# Designing a minibinder against dihydrodipicolinate reductase

A surface that mixes aromatic rings with charged side chains poses a chemical problem: a binder must cover the nonpolar patches without stranding charges away from water. The site here, on dihydrodipicolinate reductase from Rhodobacterales, presents such a mixture across strands and loops. Our starting point is a helical, 63-residue minibinder. All structures and binding changes are computed predictions, not laboratory measurements.

Target sequence: MKLSGFLKALAVGITLTVPAMAQQVGRITSEEVFRAYALNRLWLADGGQVEIFADGRLRADWGGRILNAQWQWDAQRQMMCREGDFDGAARPYECQIISLTETGMSISRFEGRGPTFRFVEAVE

Starting binder: MYDGYSDEELGEMAAEYFVENFPDVEMDYDGLVDYFADNSDEARDFLEEYMDDPEAAYDYLTI

Predicted structure:
Amino acid sequence: MKLSGFLKALAVGITLTVPAMAQQVGRITSEEVFRAYALNRLWLADGGQVEIFADGRLRADWGGRILNAQWQWDAQRQMMCREGDFDGAARPYECQIISLTETGMSISRFEGRGPTFRFVEAVE
Amino acid sequence: MYDGYSDEELGEMAAEYFVENFPDVEMDYDGLVDYFADNSDEARDFLEEYMDDPEAAYDYLTI
């Protein structure tokens, strides 16, 4: 009876953390992260604001002039691409680099080769 | 109006327009040349519409 095996070595080290789905500062390279962090938020910049919707719409307001666009994610380019209309003028299909920043989000025009716009999320 | 220019020429013209008219906007000139040379129809349409209207062209720089 005394040798029939009480083993007390059942220490399960709980070193597992929740998987690091924490947003990281840097370029967004996947549609999953883009949808998680950029969509359905009001983004404010100097002189304007933008919303990107899960249903494929993108709307921006620049001093009362309105961009209405459709967006899609391009996995090969790792970019958000949009096409639409700005106050009656065509906005051609263009892919843009989206990045998370410490204060919010940034968008770099012309496949990352153009100007970068920096946004903070509006708070209610 | 911008007929007769090569893709590279249109790329240089469009990129030069941006850096000359918007000096306070951070841009990569060489990258813009390559972008517009690869998208020379966009470069041509931009130049035709905005060459003489930099205020409206500044709105084009929005996202």

Each step mutates the working design, the best binder so far, and is compared with it.

## Step 1: Tyr50Gly

Predicted affinity decreases with Tyr50Gly, so tyrosine stays. This residue, in the binder's third helix, only grazes target Ala89, and glycine makes no lasting contact. Elsewhere, two packing contacts appear, while binder Leu61 loses its backbone hydrogen bond to target Arg109. Glycine may loosen the helix and disturb the interface indirectly.

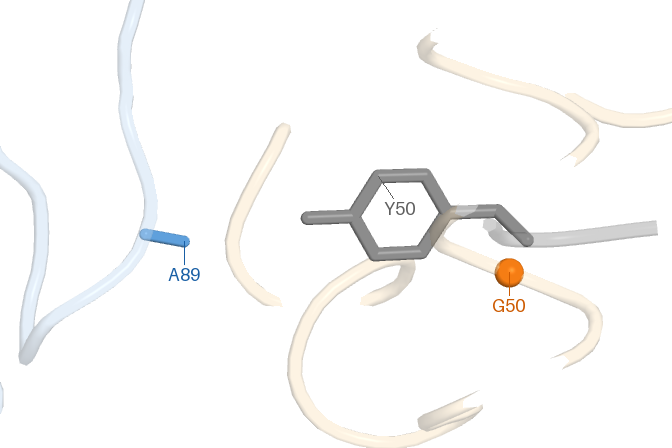
Tyr50Gly near target Ala89, with the old side chain gray, the new one orange and target residues blue. Each close-up shows one of several predicted models, with close polar atoms joined by dashes; some don't hold up in repeat predictions, and the text doesn't count them.

## Step 2: Leu61Asp

Leu61Asp is predicted to weaken binding greatly and is discarded. Besides its backbone bond to target Arg109, this fourth-helix leucine rests against target Pro115. With aspartate, no reliable binding arrangement emerges. A carboxylate is probably costly to bury against proline's nonpolar ring.

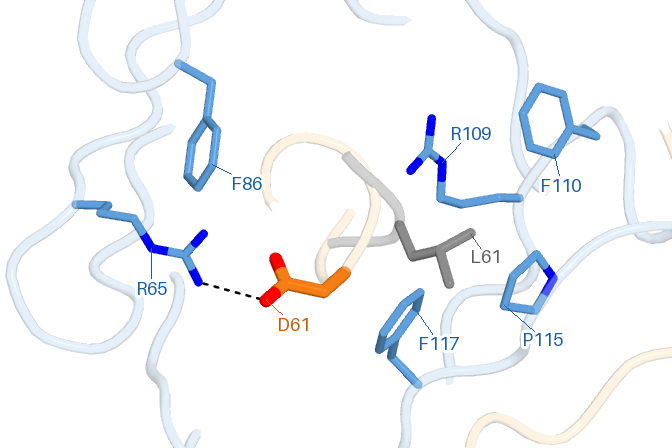
Leu61Asp, with target Arg109, Phe110, Pro115 and Phe117.

## Step 3: Leu61Gln

Predicted affinity falls with Leu61Gln, and leucine remains. Glutamine is uncharged, yet the binder's placement is again uncertain. Its polar amide seems a poor substitute for hydrocarbon beside target Pro115.

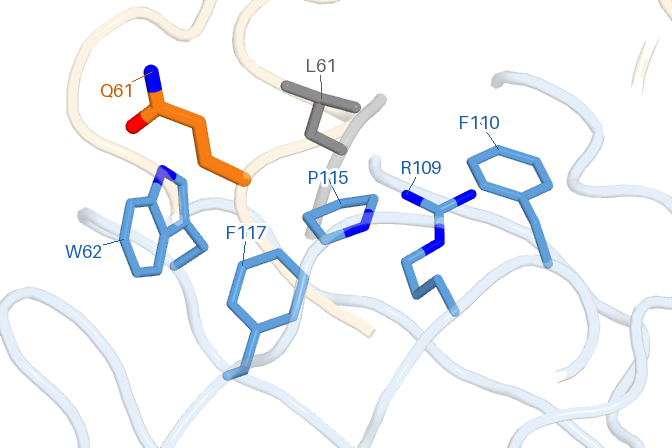
Leu61Gln, with target Trp62, Arg109, Pro115 and Phe117.

## Step 4: Leu61Thr

The predicted effect of Leu61Thr is negative, so it is set aside. Threonine brushes target Phe117 but gives up both the Pro115 packing and the Arg109 bond. Binder Glu26 gains a backbone bond to target Thr116, without making up the loss. Threonine may be too short and polar here.

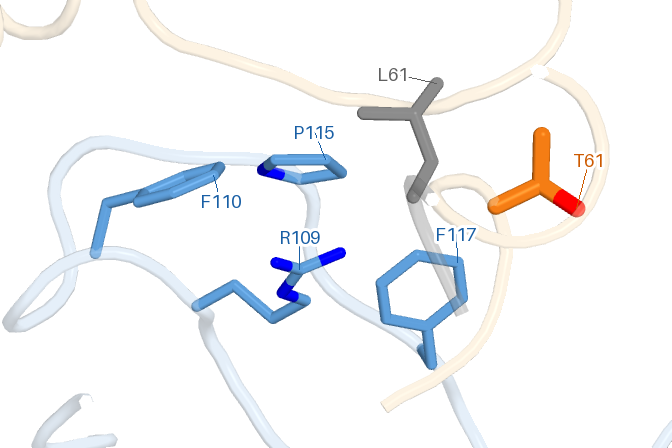
Leu61Thr, with target Arg109, Pro115 and Phe117.

## Step 5: Leu32Ala/Leu61Gln

Leu32Ala/Leu61Gln is expected to hurt binding severely and is dropped. Leu32, in the binder's second helix, lies against target Phe110, Arg113 and Gly114; the variant has no dependable placement. Because Leu61Gln alone costs less, Leu32's nonpolar bulk probably contributes too.

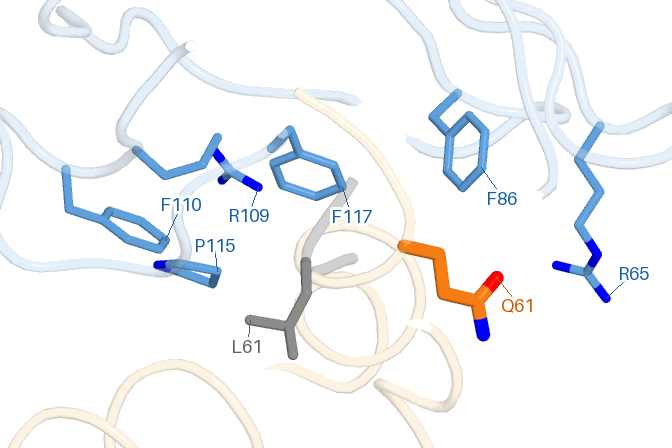
Leu61Gln from the double mutant, with target Arg109, Phe110 and Pro115.

## Step 6: Asp34Trp/Phe36Asn

Predicted affinity drops sharply with Asp34Trp/Phe36Asn, and neither mutation is kept. In the second helix, Asp34 skims target Arg113 and Phe36 meets target Phe110. The variant cannot be placed with confidence. Added bulk, lost aromatic packing or both could be responsible.

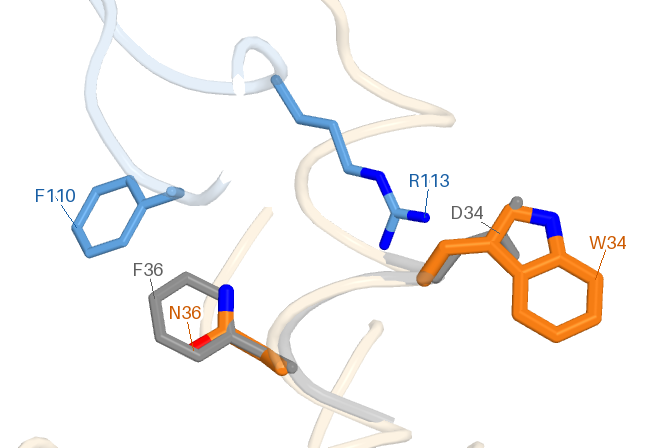
Asp34Trp/Phe36Asn laid onto the earlier design's pose, with target Phe110 and Arg113.

## Step 7: Tyr35Arg/Leu61Ala

Tyr35Arg/Leu61Ala is predicted to weaken binding substantially and is rejected. Second-helix Tyr35 covers target Phe110 and Glu111. Arginine could in principle pair with that glutamate, but no convincing complex forms. Two packing side chains disappear together, so their costs cannot be separated.

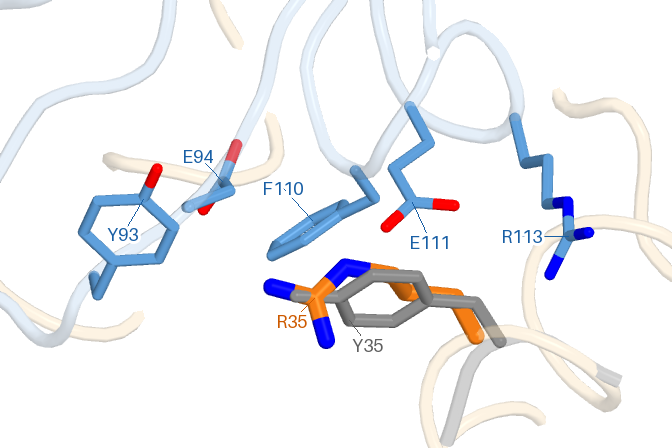
Tyr35Arg from the double mutant, laid onto the earlier design's pose, with target Phe110, Glu111 and Arg113.

## Step 8: Tyr35Leu

Predicted affinity decreases steeply with Tyr35Leu, so tyrosine is retained. Although leucine is hydrophobic, the binder's position becomes uncertain. Target Phe110 and Glu111 may need tyrosine's broad, flat ring or its hydroxyl.

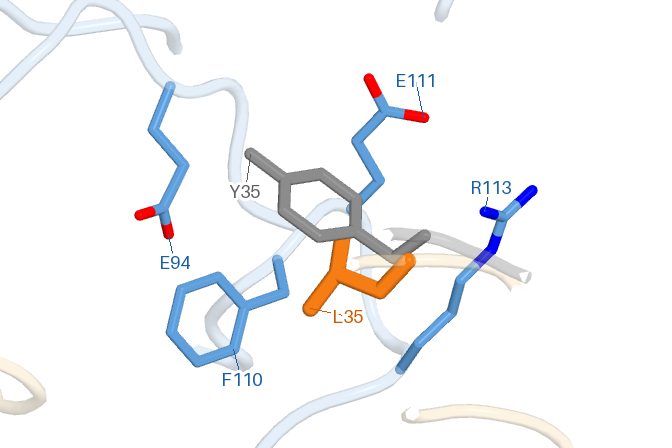
Tyr35Leu laid onto the earlier design's pose, with target Phe110, Glu111 and Arg113.

## Step 9: Gly31Asp/Thr62Ile

Predicted affinity increases with Gly31Asp/Thr62Ile, which becomes the working design. In the second helix, glycine hardly reaches target Arg113, whereas aspartate packs against it. In the fourth, isoleucine keeps threonine's contact with target Trp62 and adds Phe117. Binder Glu26 also engages target Thr116, while binder Glu42 leaves target Pro92.

An acid beside arginine and a hydrocarbon between aromatic rings both make chemical sense, but neither mutation can be credited alone.

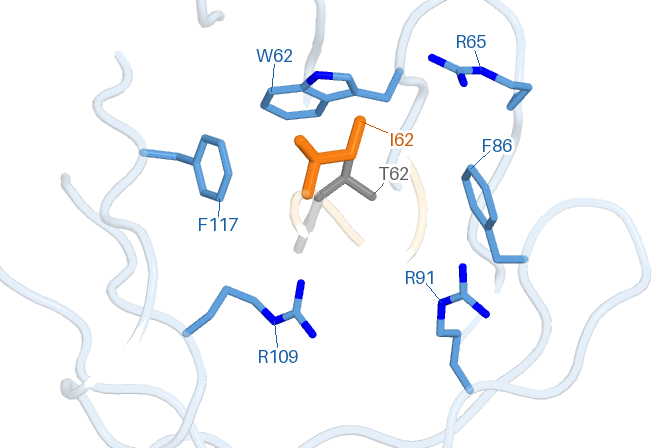
Thr62Ile from the double mutant, with target Trp62, Arg109 and Phe117.

## Step 10: Glu26Leu/Phe36Leu

Glu26Leu/Phe36Leu is expected to hurt binding and is not adopted. At binder loop position 26, leucine preserves the contacts with target Thr116 but loses glutamate's salt bridge to Arg118. Leu36 still touches target Phe110. Nearby, target Arg113 trades contacts with binder Tyr35 and Asp38 for one with Asp34. The missing charge, the missing ring or this rearrangement could explain the decline.

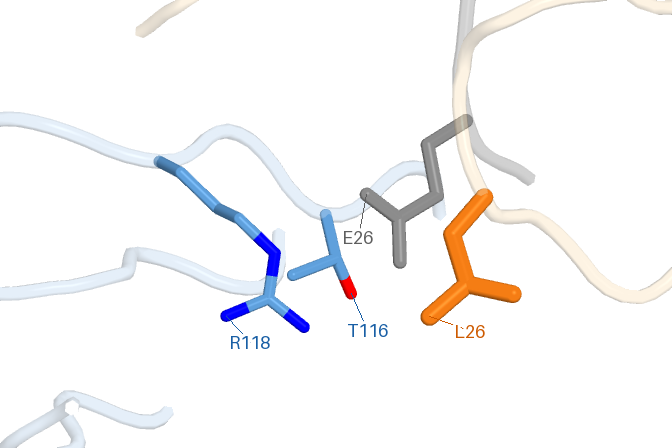
Glu26Leu from the double mutant, with target Thr116 and Arg118.

## Step 11: Glu26His/Ile62Tyr

The predicted effect of Glu26His/Ile62Tyr is strongly negative, and the working design stands. No trustworthy arrangement emerges. Histidine removes the charge that pairs with target Arg118, and tyrosine may crowd target Trp62 and Phe117; either could matter.

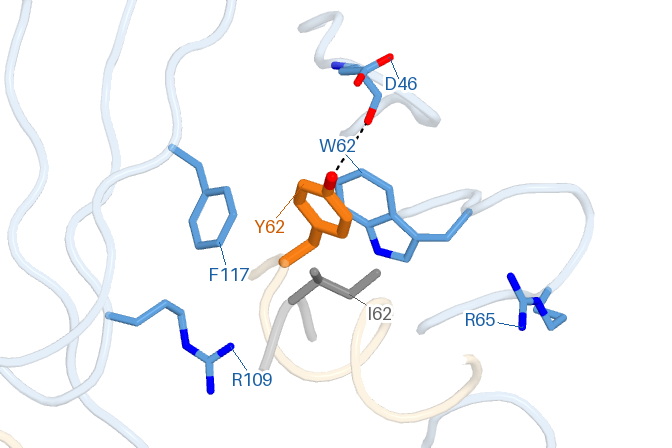
Ile62Tyr from the double mutant, with target Trp62, Arg109 and Phe117.

## Step 12: Glu26Lys/Leu61Phe

Predicted affinity plunges with Glu26Lys/Leu61Phe, so both are discarded. Lysine brings a like charge toward target Arg118, while phenylalanine enlarges the side chain beside target Pro115. With the complex poorly defined, repulsion and crowding remain equally plausible.

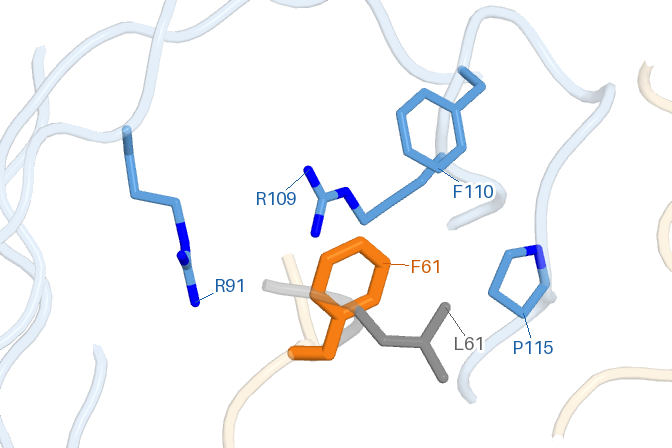
Leu61Phe from the double mutant, with target Arg109, Phe110 and Pro115.

## Step 13: Tyr60Lys

Tyr60Lys is predicted to weaken binding greatly and goes no further. This fourth-helix tyrosine rests on target Phe110 and bonds through its backbone to Arg109. Lysine leaves the placement unresolved, perhaps because it removes a ring and adds positive charge near target arginines.

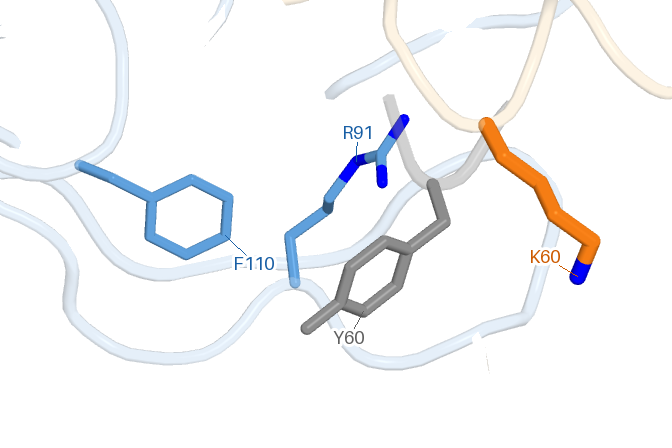
Tyr60Lys, with target Arg91 and Phe110.

## Step 14: Tyr35Asp

Predicted affinity falls steeply with Tyr35Asp, and tyrosine stays. The ring now contacts target Phe110 and Arg113. Aspartate might attract the arginine, yet no reliable complex results. As with leucine, the loss of aromatic surface is a likely cause.

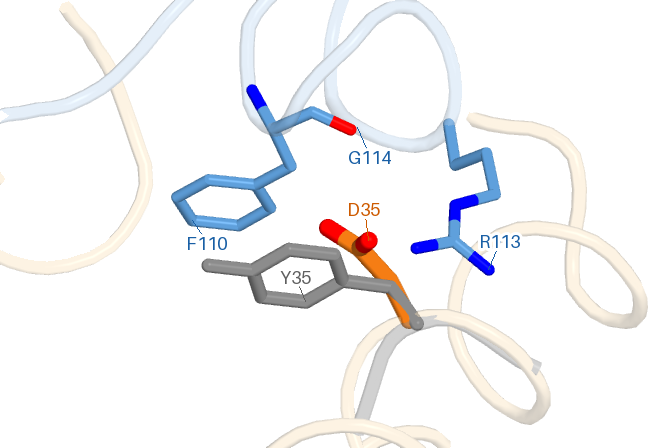
Tyr35Asp laid onto the earlier design's pose, with target Phe110, Arg113 and Gly114.

## Step 15: Asp34Ser

Predicted affinity rises with Asp34Ser, and it joins the working design. Aspartate makes only glancing contact with target Arg113, whereas serine forms hydrogen bonds to it, one involving backbone. Packing around binder Ile62 and Ile63 also shifts. A well-placed hydroxyl appears more useful here than a loosely positioned opposite charge.

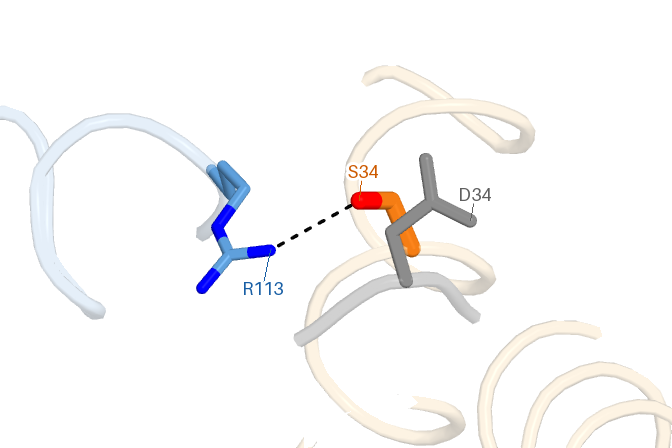
Asp34Ser, with target Arg113.

## Step 16: Ile63Ala

Ile63Ala is predicted to strengthen binding and is carried forward. The binder's terminal isoleucine packs against target Val50, Trp62, Ile107, Arg109, Phe117 and Phe119. Alanine gives these up, keeps a backbone bond to target Arg91, and gains another to Arg82, along with packing on Phe86. Binder Ile62 loses a backbone bond to target Arg109.

The lost contacts would suggest the opposite result. Possibly the smaller residue lets the negatively charged chain end settle between the arginines.

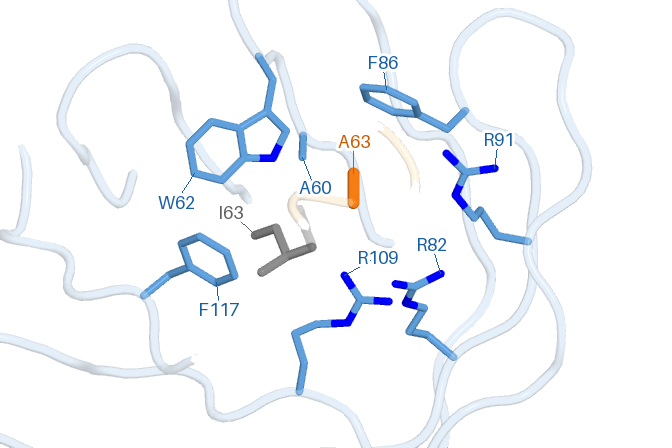
Ile63Ala, with target Trp62, Arg82, Phe86, Arg91 and Phe117.

## Step 17: Leu61Tyr

The predicted effect of Leu61Tyr is large and negative, so leucine is kept. Its contacts with target Pro115 and Arg109 give way to an uncertain placement. Since smaller and polar replacements also fare poorly, the position probably depends on both leucine's shape and its hydrophobicity.

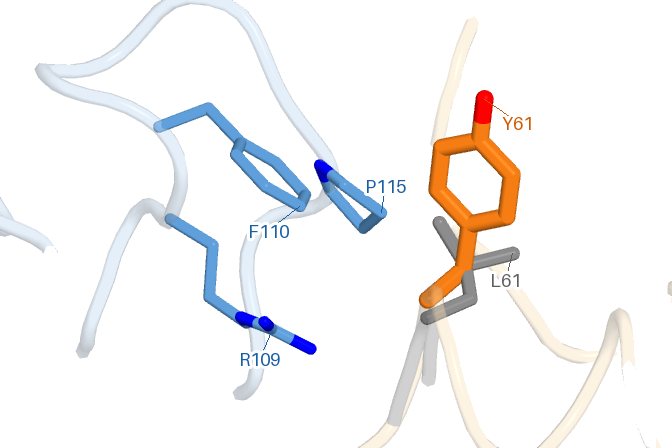
Leu61Tyr, with target Arg109, Phe110 and Pro115.

## Step 18: Tyr35Asp/Leu61Val

Tyr35Asp/Leu61Val is expected to hurt binding badly and is rejected. It removes the ring against target Phe110, Glu111 and Arg113 and shortens the side chain at target Pro115, leaving no credible arrangement. Tyr35Asp was very costly alone in an earlier design, so valine's effect is unknown.

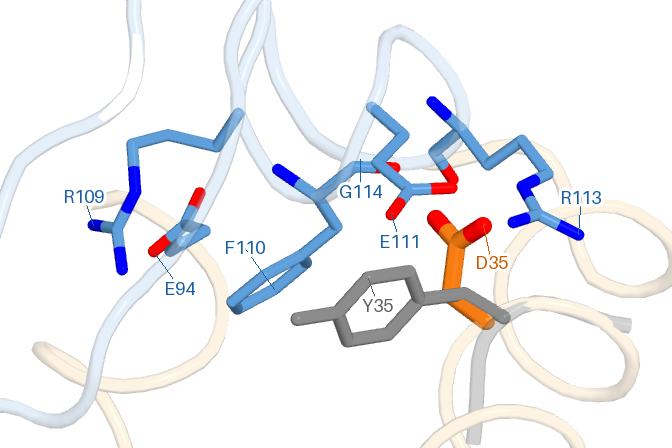
Tyr35Asp from the double mutant, laid onto the earlier design's pose, with target Phe110, Glu111 and Arg113.

## The resulting design

The best design comes from step 16 and carries Gly31Asp/Asp34Ser/Thr62Ile/Ile63Ala. Its predicted affinity is far above that of the starting binder, and its interface is modelled with confidence.

Final binder: MYDGYSDEELGEMAAEYFVENFPDVEMDYDDLVSYFADNSDEARDFLEEYMDDPEAAYDYLIA

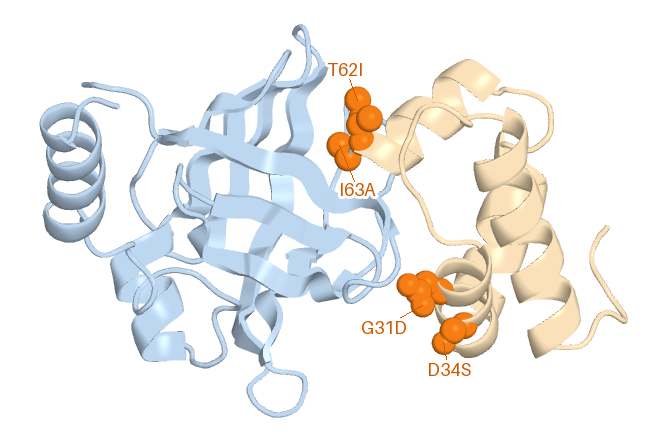
The final complex, with the target pale blue, the binder pale orange and side chains that differ from the start as orange spheres.

## What this target wants

The predictions favor nonpolar cover for target Phe110 and Pro115. Binder Leu32, Tyr35, Phe36 and Tyr60 gather around the phenylalanine, with the clearest evidence for aromatic rings at 35 and 60. Binder Leu61 meets the proline, and no replacement tried matches it.

Target Arg113 is best served by small polar or acidic neighbors: binder Asp31, Ser34 and Asp38. Binder Asp59 forms a salt bridge with target Arg65, while the binder's terminal backbone bonds to target Arg82, Arg91 and Arg109. At that end, the preferred design has isoleucine at 62, against target Trp62 and Phe117, and a small residue at 63.

The predictions argue against glycine at binder position 50, against charges in place of the packing rings, and against polar or aromatic residues at 61. Keeping Glu26 also seems prudent, although it is only ever changed alongside another residue.